Sequence changes in an antibody Fv modelled against a HicB-like antitoxin

The starting design was an antibody Fv set against a helix and neighbouring strands of a HicB-like antitoxin domain-containing protein from Candidatus Falkowbacteria. All structures and binding outcomes here came from prediction, not measurement. Numbering is sequential along each chain.

Target: MENKTFQINLIAEKEGGYTVTVPQLPGCVSYGKTIEEAKRNIQEAVSLHLANVKEHNKRDFKSIINKTVFSTVIEIKESCA

Starting design: VH: EVQLQQSGAELVKPGASVKLSCTASGFSITYYYIHWVKQRPEKGLEWIGRINLYDGIIKYDPKFQDKATITADTSSNTAYLQLSSLTSEDTAVYYCAGSDYGGMEYWGQGTTLTVSS VL: DIQMTQSPASLSASVGETVTITCRASGNIYGQLAWYQQKQGKSPQLLVYNANNLADGVPSRFSGSGSGTQYSLKINSLQPEDFGSYYCQHYLAEPATFGGGTKLEIK

Here is the predicted structure of the unmutated complex.
Amino acid sequence: MENKTFQINLIAEKEGGYTVTVPQLPGCVSYGKTIEEAKRNIQEAVSLHLANVKEHNKRDFKSIINKTVFSTVIEIKESCA
Amino acid sequence: EVQLQQSGAELVKPGASVKLSCTASGFSITYYYIHWVKQRPEKGLEWIGRINLYDGIIKYDPKFQDKATITADTSSNTAYLQLSSLTSEDTAVYYCAGSDYGGMEYWGQGTTLTVSS
Amino acid sequence: DIQMTQSPASLSASVGETVTITCRASGNIYGQLAWYQQKQGKSPQLLVYNANNLADGVPSRFSGSGSGTQYSLKINSLQPEDFGSYYCQHYLAEPATFGGGTKLEIK
């Protein structure tokens, strides 16, 4: 079985730790005290969700795993209102 | 059709231990987080912890970490909550519940635990 | 740990009225929030998940909204079966704590 990769976004919190979001799964969010813990927690959540969806809704499963995601950056210019 | 069936009410002495069960029918517990939730009389809901049988990871609220032990048996499709060193503060209704990465969609009927001297 | 502050603690309303219950989180929970209904002597039941998604079988008079730290449950045109207790819960991180609850009583 081929592994599927998912992009994750890590957000450093002021109080410490990291919130993790998954662009391909907007409702799937996790948190960890370290980057490694956050990655492990989001991997757990994504893996369980994919197993559930694959078992119960194969159409949605295929939609999720077939989505192509690209990452880039944009420049935001400071403006005077 | 989809159901979480919990074990019956328990009356126990202080200092004893008890093991509550939660059996799923109509779905496999390996595809859900199975949570345990405490509700004391006229109190709100307290999250105890949860087990994920897909990867074997268990998480607890720190205040229950020395009180509660969560286990499961995939062959019987059953999750368990063991409570040790019981006191009157442990008298409550205990719920099991199943979730994906949303809220807890499936709830057991609750097990009433009474700890009395 | 993230704390959930739910208000009001109790609420009296008449059939046909519209009510709103709120939850405030002590930190951003990124929409990782559910609402539950619990009737006297019964198990909680999921109403809303991920802040604004209605659970299967829940009447459309229920709706959830909010983001960041502020979330609301709205019940339009109250029915007799809507009276009971309501709880919010976050699940961004463990422990996945509940709000203190709101008891909705018939006026």
């Amino acid at each position: 079985m081929e592994n599927k990769t998912f992009q994750i976004n890590l957000i450093a919190e002021k109080e410490g730790g990291y919130t993790v979001t998954v662009p391909q799964l907007p409702g799937c969010v996790s948190y960890g005290k370290t980057i490694e813990e956050a990655k492990r927690n989001i991997q757990e959540a994504v893996s369980l969700h994919l197993a559930n969806v694959k078992e119960h809704n194969k159409r949605d499963f295929k939609s999720i795993i077939n989505k192509t995601v690209f990452s880039t950056v944009i420049e935001i210019k400071e403006s005077c209102a | 059709e989809v159901q979480l069936q919990q074990s019956g009410a328990e009356l126990v002495k202080p200092g004893a231990s008890v093991k509550l069960s939660c059996t799923a029918s109509g779905f496999s517990i390996t595809y859900y987080y199975i949570h345990w939730v405490k509700q004391r009389p006229e109190k709100g809901l307290e999250w105890i912890g949860r087990i994920n049988l897909y990867d074997g990871i268990i998480k607890y609220d720190p205040k229950f970490q020395d009180k509660a032990t969560i286990t499961a048996d995939t062959s019987s499709n059953t999750a368990y909550l063991q409570l040790s060193s019981l006191t009157s503060e442990d008298t409550a209704v205990y719920y099991c519940a199943g979730s994906d990465y949303g809220g807890m969609e499936y709830w057991g009927q609750g097990t009433t635990l009474t700890v009395s001297s | 740990d993230i704390q959930m502050t739910q208000s009001p603690a109790s609420l009296s309303a008449s059939v046909g009225e519209t009510v709103t219950i709120t939850c405030r989180a002590s930190g951003n929970i990124y929409g990782q929030l559910a609402w539950y209904q619990q009737k006297q002597g019964k198990s909680p039941q999921l109403l809303v998940y991920n802040a604004n998604n209605l659970a299967d079988g829940v009447p459309s008079r229920f709706s959830g909204s909010g983001s960041g730290t502020q979330y609301s449950l709205k019940i339009n045109s109250l029915q007799p079966e809507d009276f009971g207790s309501y709880y919010c819960q976050h699940y961004l991180a463990e422990p996945a704590t509940f709000g203190g609850g709101t008891k909705l009583e018939i006026k």

The heavy-chain loops lay along the target helix from E44 to H56 and reached the loop at G27. The light-chain loops covered target strand residues I11, E13, T19, V29 and Y31. Each mutant was made from, and compared with, the best design so far, termed the baseline.

Mutant 1. Against the target, the heavy-chain Y32N/light-chain Y30H form was predicted to perform far worse than the baseline. In CDR-H1, Y32 had hydrogen-bonded to target N52 and rested against H56. In CDR-L1, Y30 had covered target I11 and T19 and hydrogen-bonded to E13. No reliable pose emerged. Both replacements were shorter and may have lacked reach, but their effects could not be separated.

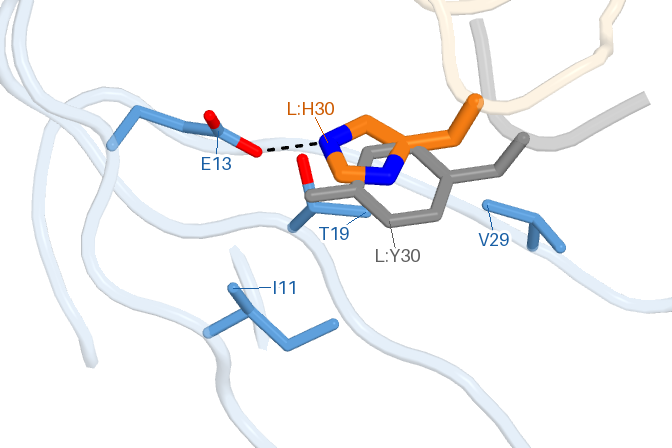
Light-chain Y30H, with the old side chain gray, the new one orange, and target I11, E13, T19 and V29 blue. The close-ups each come from a single predicted structure, whose polar contacts are dashed; the discussion ignores those that don't recur across predictions.

Mutant 2. Once heavy-chain Y31K/light-chain Q32Y was in the sequence, predicted affinity was far lower. Heavy-chain Y31 had lain against target A51, N52, E55 and H56, hydrogen-bonding to E55 and, through its backbone, to N52. Light-chain Q32 had touched target V29 and hydrogen-bonded to the G27 backbone. The complex was left uncertain, and either the lost ring or the added bulk could have been responsible.

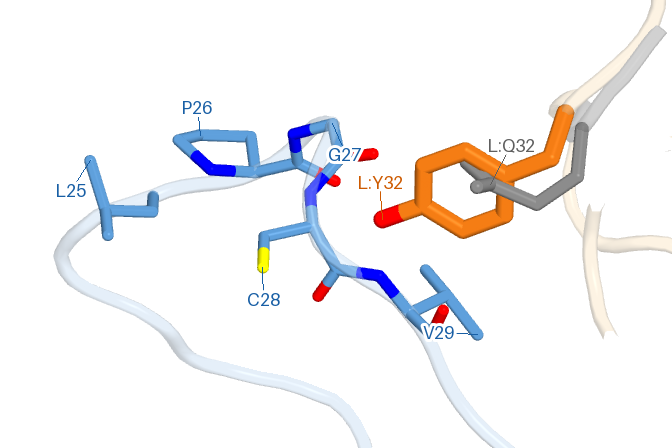
Light-chain Q32Y, overlaid on the earlier pose, with target residues L25 to V29.

Mutant 3. Against the target, the heavy-chain Y31L variant performed on par with the baseline in the prediction. Leucine kept the packing on target A51 and E55 and the backbone bond to N52. The E55 hydrogen bond and H56 contact disappeared, as did the contact of heavy-chain Y54 with target L48. A nonpolar side chain apparently sufficed here, but the baseline kept tyrosine.

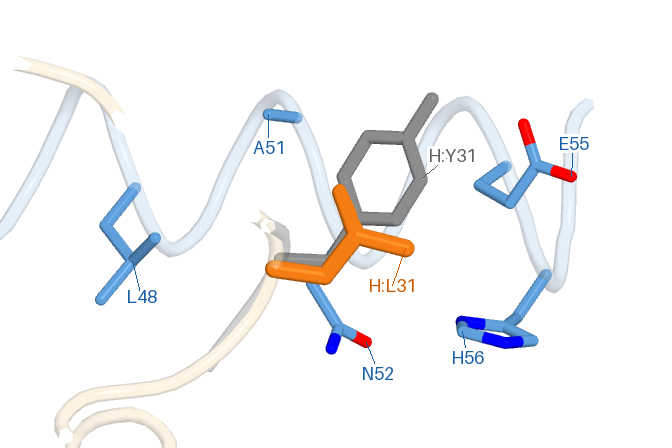
Heavy-chain Y31L with target A51, N52, E55 and H56.

Mutant 4. The heavy-chain Y32P/S99F form was predicted to perform far worse than the baseline. Y32 had engaged target N52 and H56, whereas S99 in CDR-H3 had made no consistent contact. The mutant could not be placed with confidence. Proline may have distorted CDR-H1, or phenylalanine may have crowded CDR-H3.

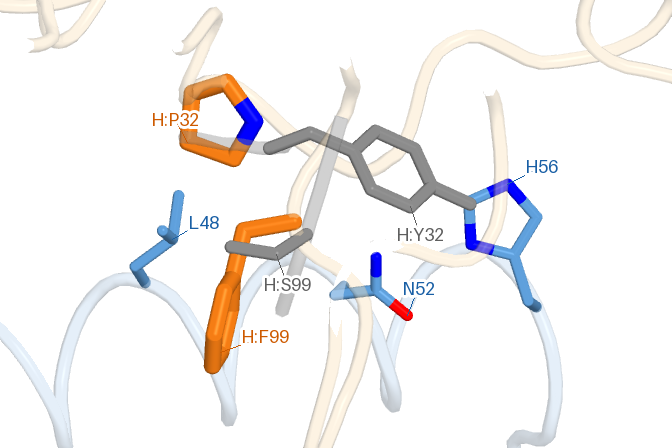
Heavy-chain Y32P/S99F, overlaid on the earlier pose, with target L48, N52 and H56.

Mutant 5. With light-chain Y30R in the sequence, predicted affinity was higher, and this mutant became the baseline. Arginine preserved the packing on target I11 and T19 and turned the hydrogen bond with E13 into a salt bridge. Its long side chain probably suited a nonpolar patch bordered by an acid. Light-chain L92 meanwhile lost contact with target V29.

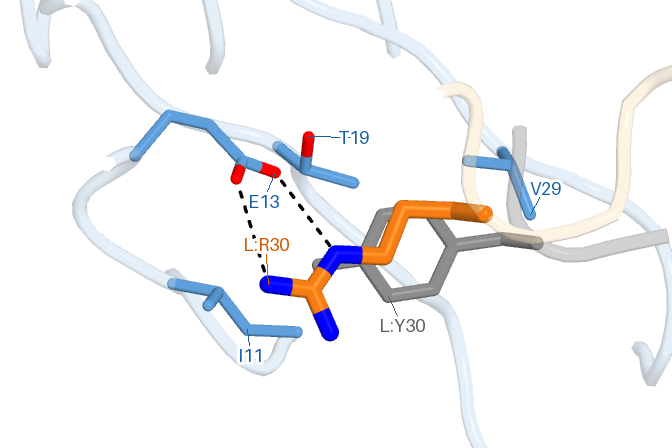
Light-chain Y30R with target I11, E13, T19 and V29.

Mutant 6. The light-chain L92E variant performed far worse than the baseline in the prediction. This CDR-L3 leucine had rested on target Y31, and glutamate gave no dependable pose. A carboxylate was probably costly to bury against that largely nonpolar strand surface.

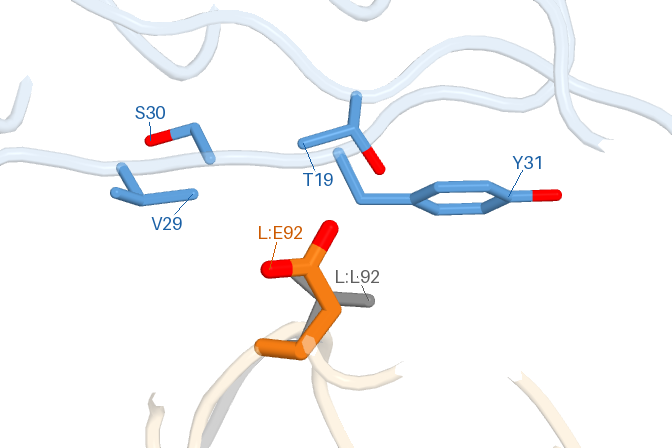
Light-chain L92E, overlaid on the earlier pose, with target T19, V29, S30 and Y31.

Mutant 7. Against the target, the light-chain L92F form was predicted to perform worse than the baseline. Phenylalanine kept the contact with target Y31 and added T19 and V29. The broader packing did not explain the decline, although the ring may have fitted less comfortably than leucine.

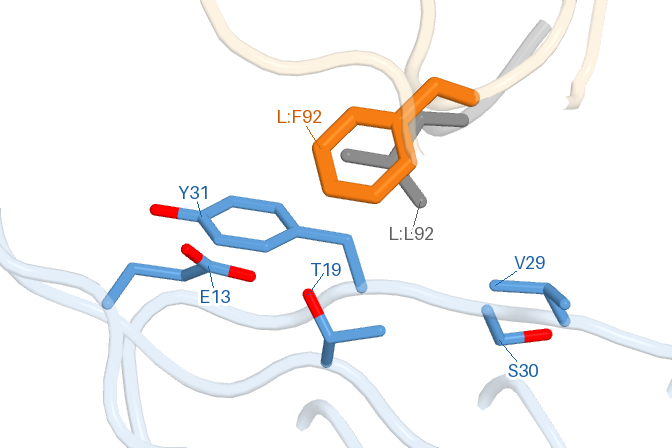
Light-chain L92F with target T19, V29 and Y31.

Mutant 8. Once heavy-chain T30D/Y31E was in the sequence, predicted affinity was far lower. T30 had only grazed target L48, while Y31 had covered the helix from A51 to H56. No convincing complex formed in the model. Two new acids near target E55 may have been repelled, though neither was tested alone.

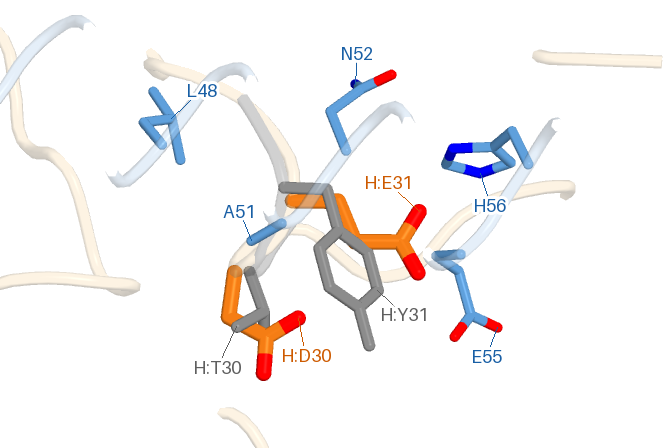
Heavy-chain T30D/Y31E, overlaid on the earlier pose, with target L48, A51, N52, E55 and H56.

Mutant 9. The heavy-chain Y31R variant performed far worse than the baseline in the prediction. Arginine might in principle have paired with target E55, but the pose became unreliable. Since leucine had been tolerated, this site seemed to need uncharged packing against target A51 and its neighbours.

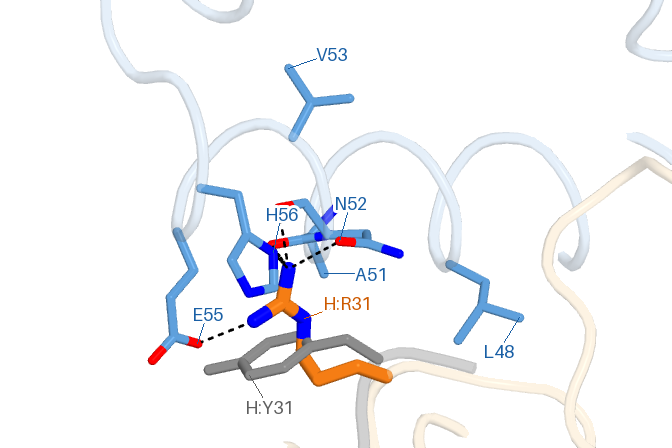
Heavy-chain Y31R with target A51, N52, E55 and H56.

Mutant 10. The light-chain R30K form was predicted to perform worse than the baseline. Lysine retained the salt bridge to target E13 and the T19 contact but no longer touched I11. Charge alone therefore seemed insufficient, and the longer, broader arginine probably covered the strands better.

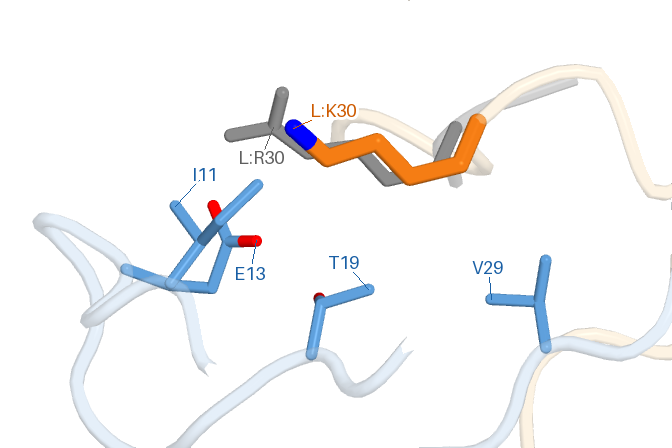
Light-chain R30K with target I11, E13 and T19.

Mutant 11. With heavy-chain Y33I/K59N in the sequence, predicted affinity was far lower. Y33 had leaned on target L48, while K59 in CDR-H2 had only brushed N41. The binder's placement became uncertain. Losing the ring against L48 was a plausible cause, but the changes were not separated.

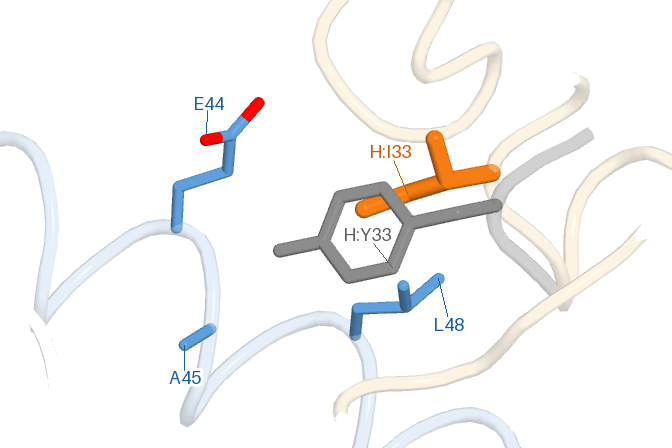
Heavy-chain Y33I with target E44, A45 and L48.

Mutant 12. Against the target, the heavy-chain Y101D variant performed far worse than the baseline in the prediction. In the baseline, this CDR-H3 tyrosine had lain against target G27, C28 and H49 and hydrogen-bonded to the P26 backbone. No trustworthy pose remained. Aspartate was probably too short to span the site and poorly matched to backbone carbonyl oxygens.

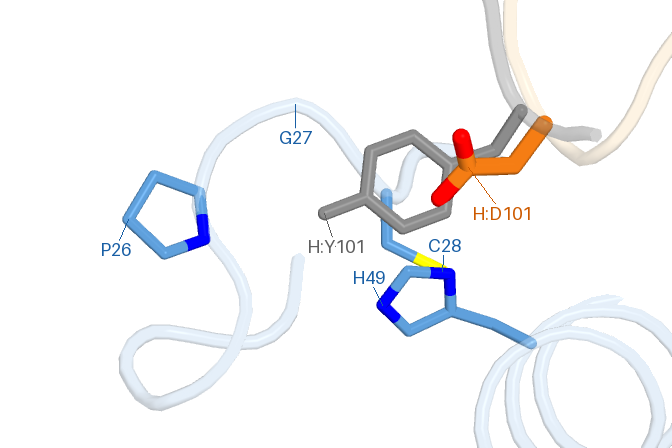
Heavy-chain Y101D, overlaid on the earlier pose, with target P26, G27, C28 and H49.

Mutant 13. The heavy-chain Y31R/D100T form was predicted to perform far worse than the baseline. Y31 had covered the helix around target N52, and D100 had touched and hydrogen-bonded to target H49. The model settled on no clear pose. Y31R had done the same alone, so little could be inferred about D100T.

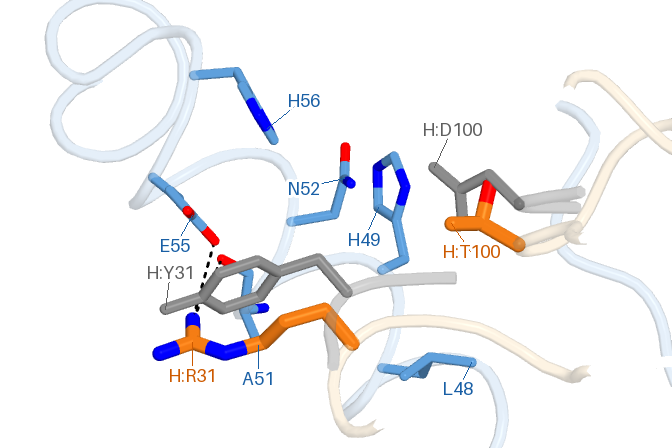
Heavy-chain Y31R/D100T with target H49, A51, N52, E55 and H56.

Mutant 14. Once heavy-chain D100T/Y101K was in the sequence, predicted affinity was higher, and both changes entered the baseline. Threonine gave up aspartate's contacts with target H49 and rested on N52. Lysine kept the packing on target G27 and H49, without tyrosine's C28 contact or P26 hydrogen bond. These contacts did not explain the gain. A more positive CDR-H3 may have suited the nearby backbone carbonyls, but neither change could be credited individually.

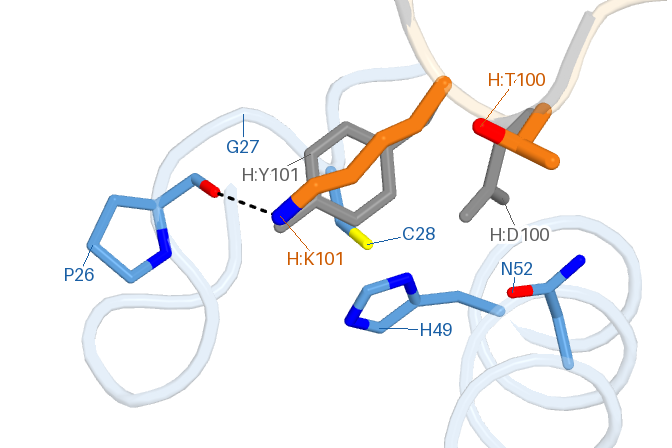
Heavy-chain D100T/Y101K with target P26, G27, C28, H49 and N52.

Mutant 15. The heavy-chain Y31K variant performed far worse than the baseline in the prediction. Like arginine, lysine left no credible pose in place of tyrosine's packing from target A51 to H56. This reinforced the inference that charge was unwelcome here, and suggested that Y31K alone could have accounted for mutant 2.

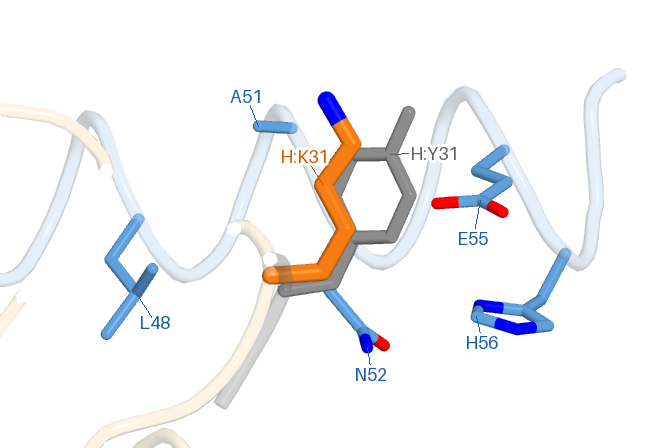
Heavy-chain Y31K with target A51, N52, E55 and H56.

Mutant 16. Against the target, the heavy-chain D55L form was predicted to perform better than the baseline, which it replaced. This CDR-H2 aspartate had only skimmed target E44 and S47, and in the starting design its charge had sat close to that of E44. Leucine packed against both residues, and heavy-chain N52 gained packing on target E44. The benefit probably combined relief of repulsion with closer nonpolar contact.

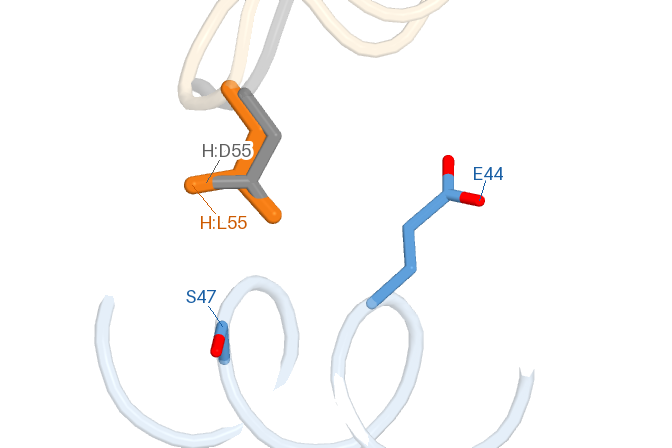
Heavy-chain D55L with target E44 and S47.

Mutant 17. With light-chain L92P in the sequence, predicted affinity was far lower. Proline touched target V29 instead of Y31, and light-chain A93 also lost target Y31. Heavy-chain K101 came away from target G27, while light-chain R30 gained packing on E13. Proline's rigid backbone may have reshaped CDR-L3 and shifted the interface.

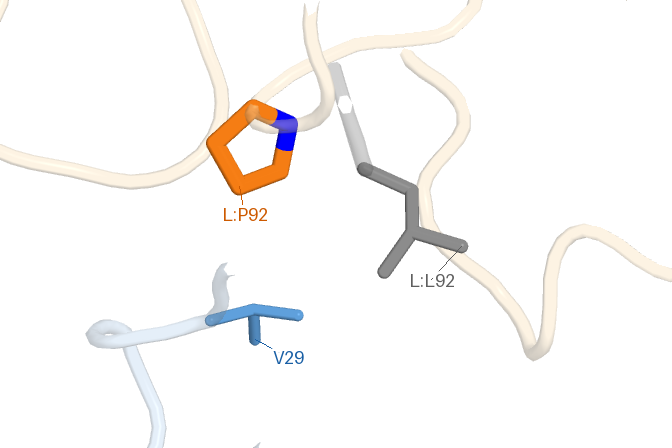
Light-chain L92P with target V29, the old binder overlaid on the new pose.

The best design overall was mutant 16, carrying heavy-chain D55L/D100T/Y101K and light-chain Y30R. It was predicted to bind far better than the starting design, with a confidently modelled interface in which heavy-chain K101 also hydrogen-bonded to the target P26 backbone.

Final design: VH: EVQLQQSGAELVKPGASVKLSCTASGFSITYYYIHWVKQRPEKGLEWIGRINLYLGIIKYDPKFQDKATITADTSSNTAYLQLSSLTSEDTAVYYCAGSTKGGMEYWGQGTTLTVSS VL: DIQMTQSPASLSASVGETVTITCRASGNIRGQLAWYQQKQGKSPQLLVYNANNLADGVPSRFSGSGSGTQYSLKINSLQPEDFGSYYCQHYLAEPATFGGGTKLEIK

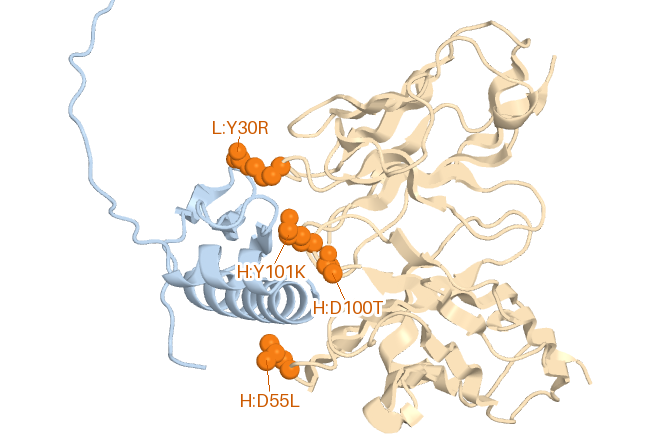
The final complex, with the target pale blue, the binder pale orange and side chains differing from the start as orange spheres.

Along the target helix, the predictions favored uncharged packing: tyrosine or leucine at heavy-chain 31 against A51 and E55, and leucine over aspartate at heavy-chain 55 beside E44 and S47. Heavy-chain R50 and N52 supplied polar partners for target E44, with Y54 and I57 packing nearby, although none was varied. Heavy-chain Y32 and Y33 covered target H56 and L48, and were replaced only in double mutants, all predicted to be far worse. Around target G27, H49 and N52, the favored pair was heavy-chain T100 with K101.

On the strands, the predictions favored arginine at light-chain 30, pairing with target E13 while covering I11 and T19, and leucine at light-chain 92 against target Y31. They disfavored charge at heavy-chain 31, aspartate at heavy-chain 101, lysine in place of light-chain R30, and glutamate, proline or, less severely, phenylalanine at light-chain 92.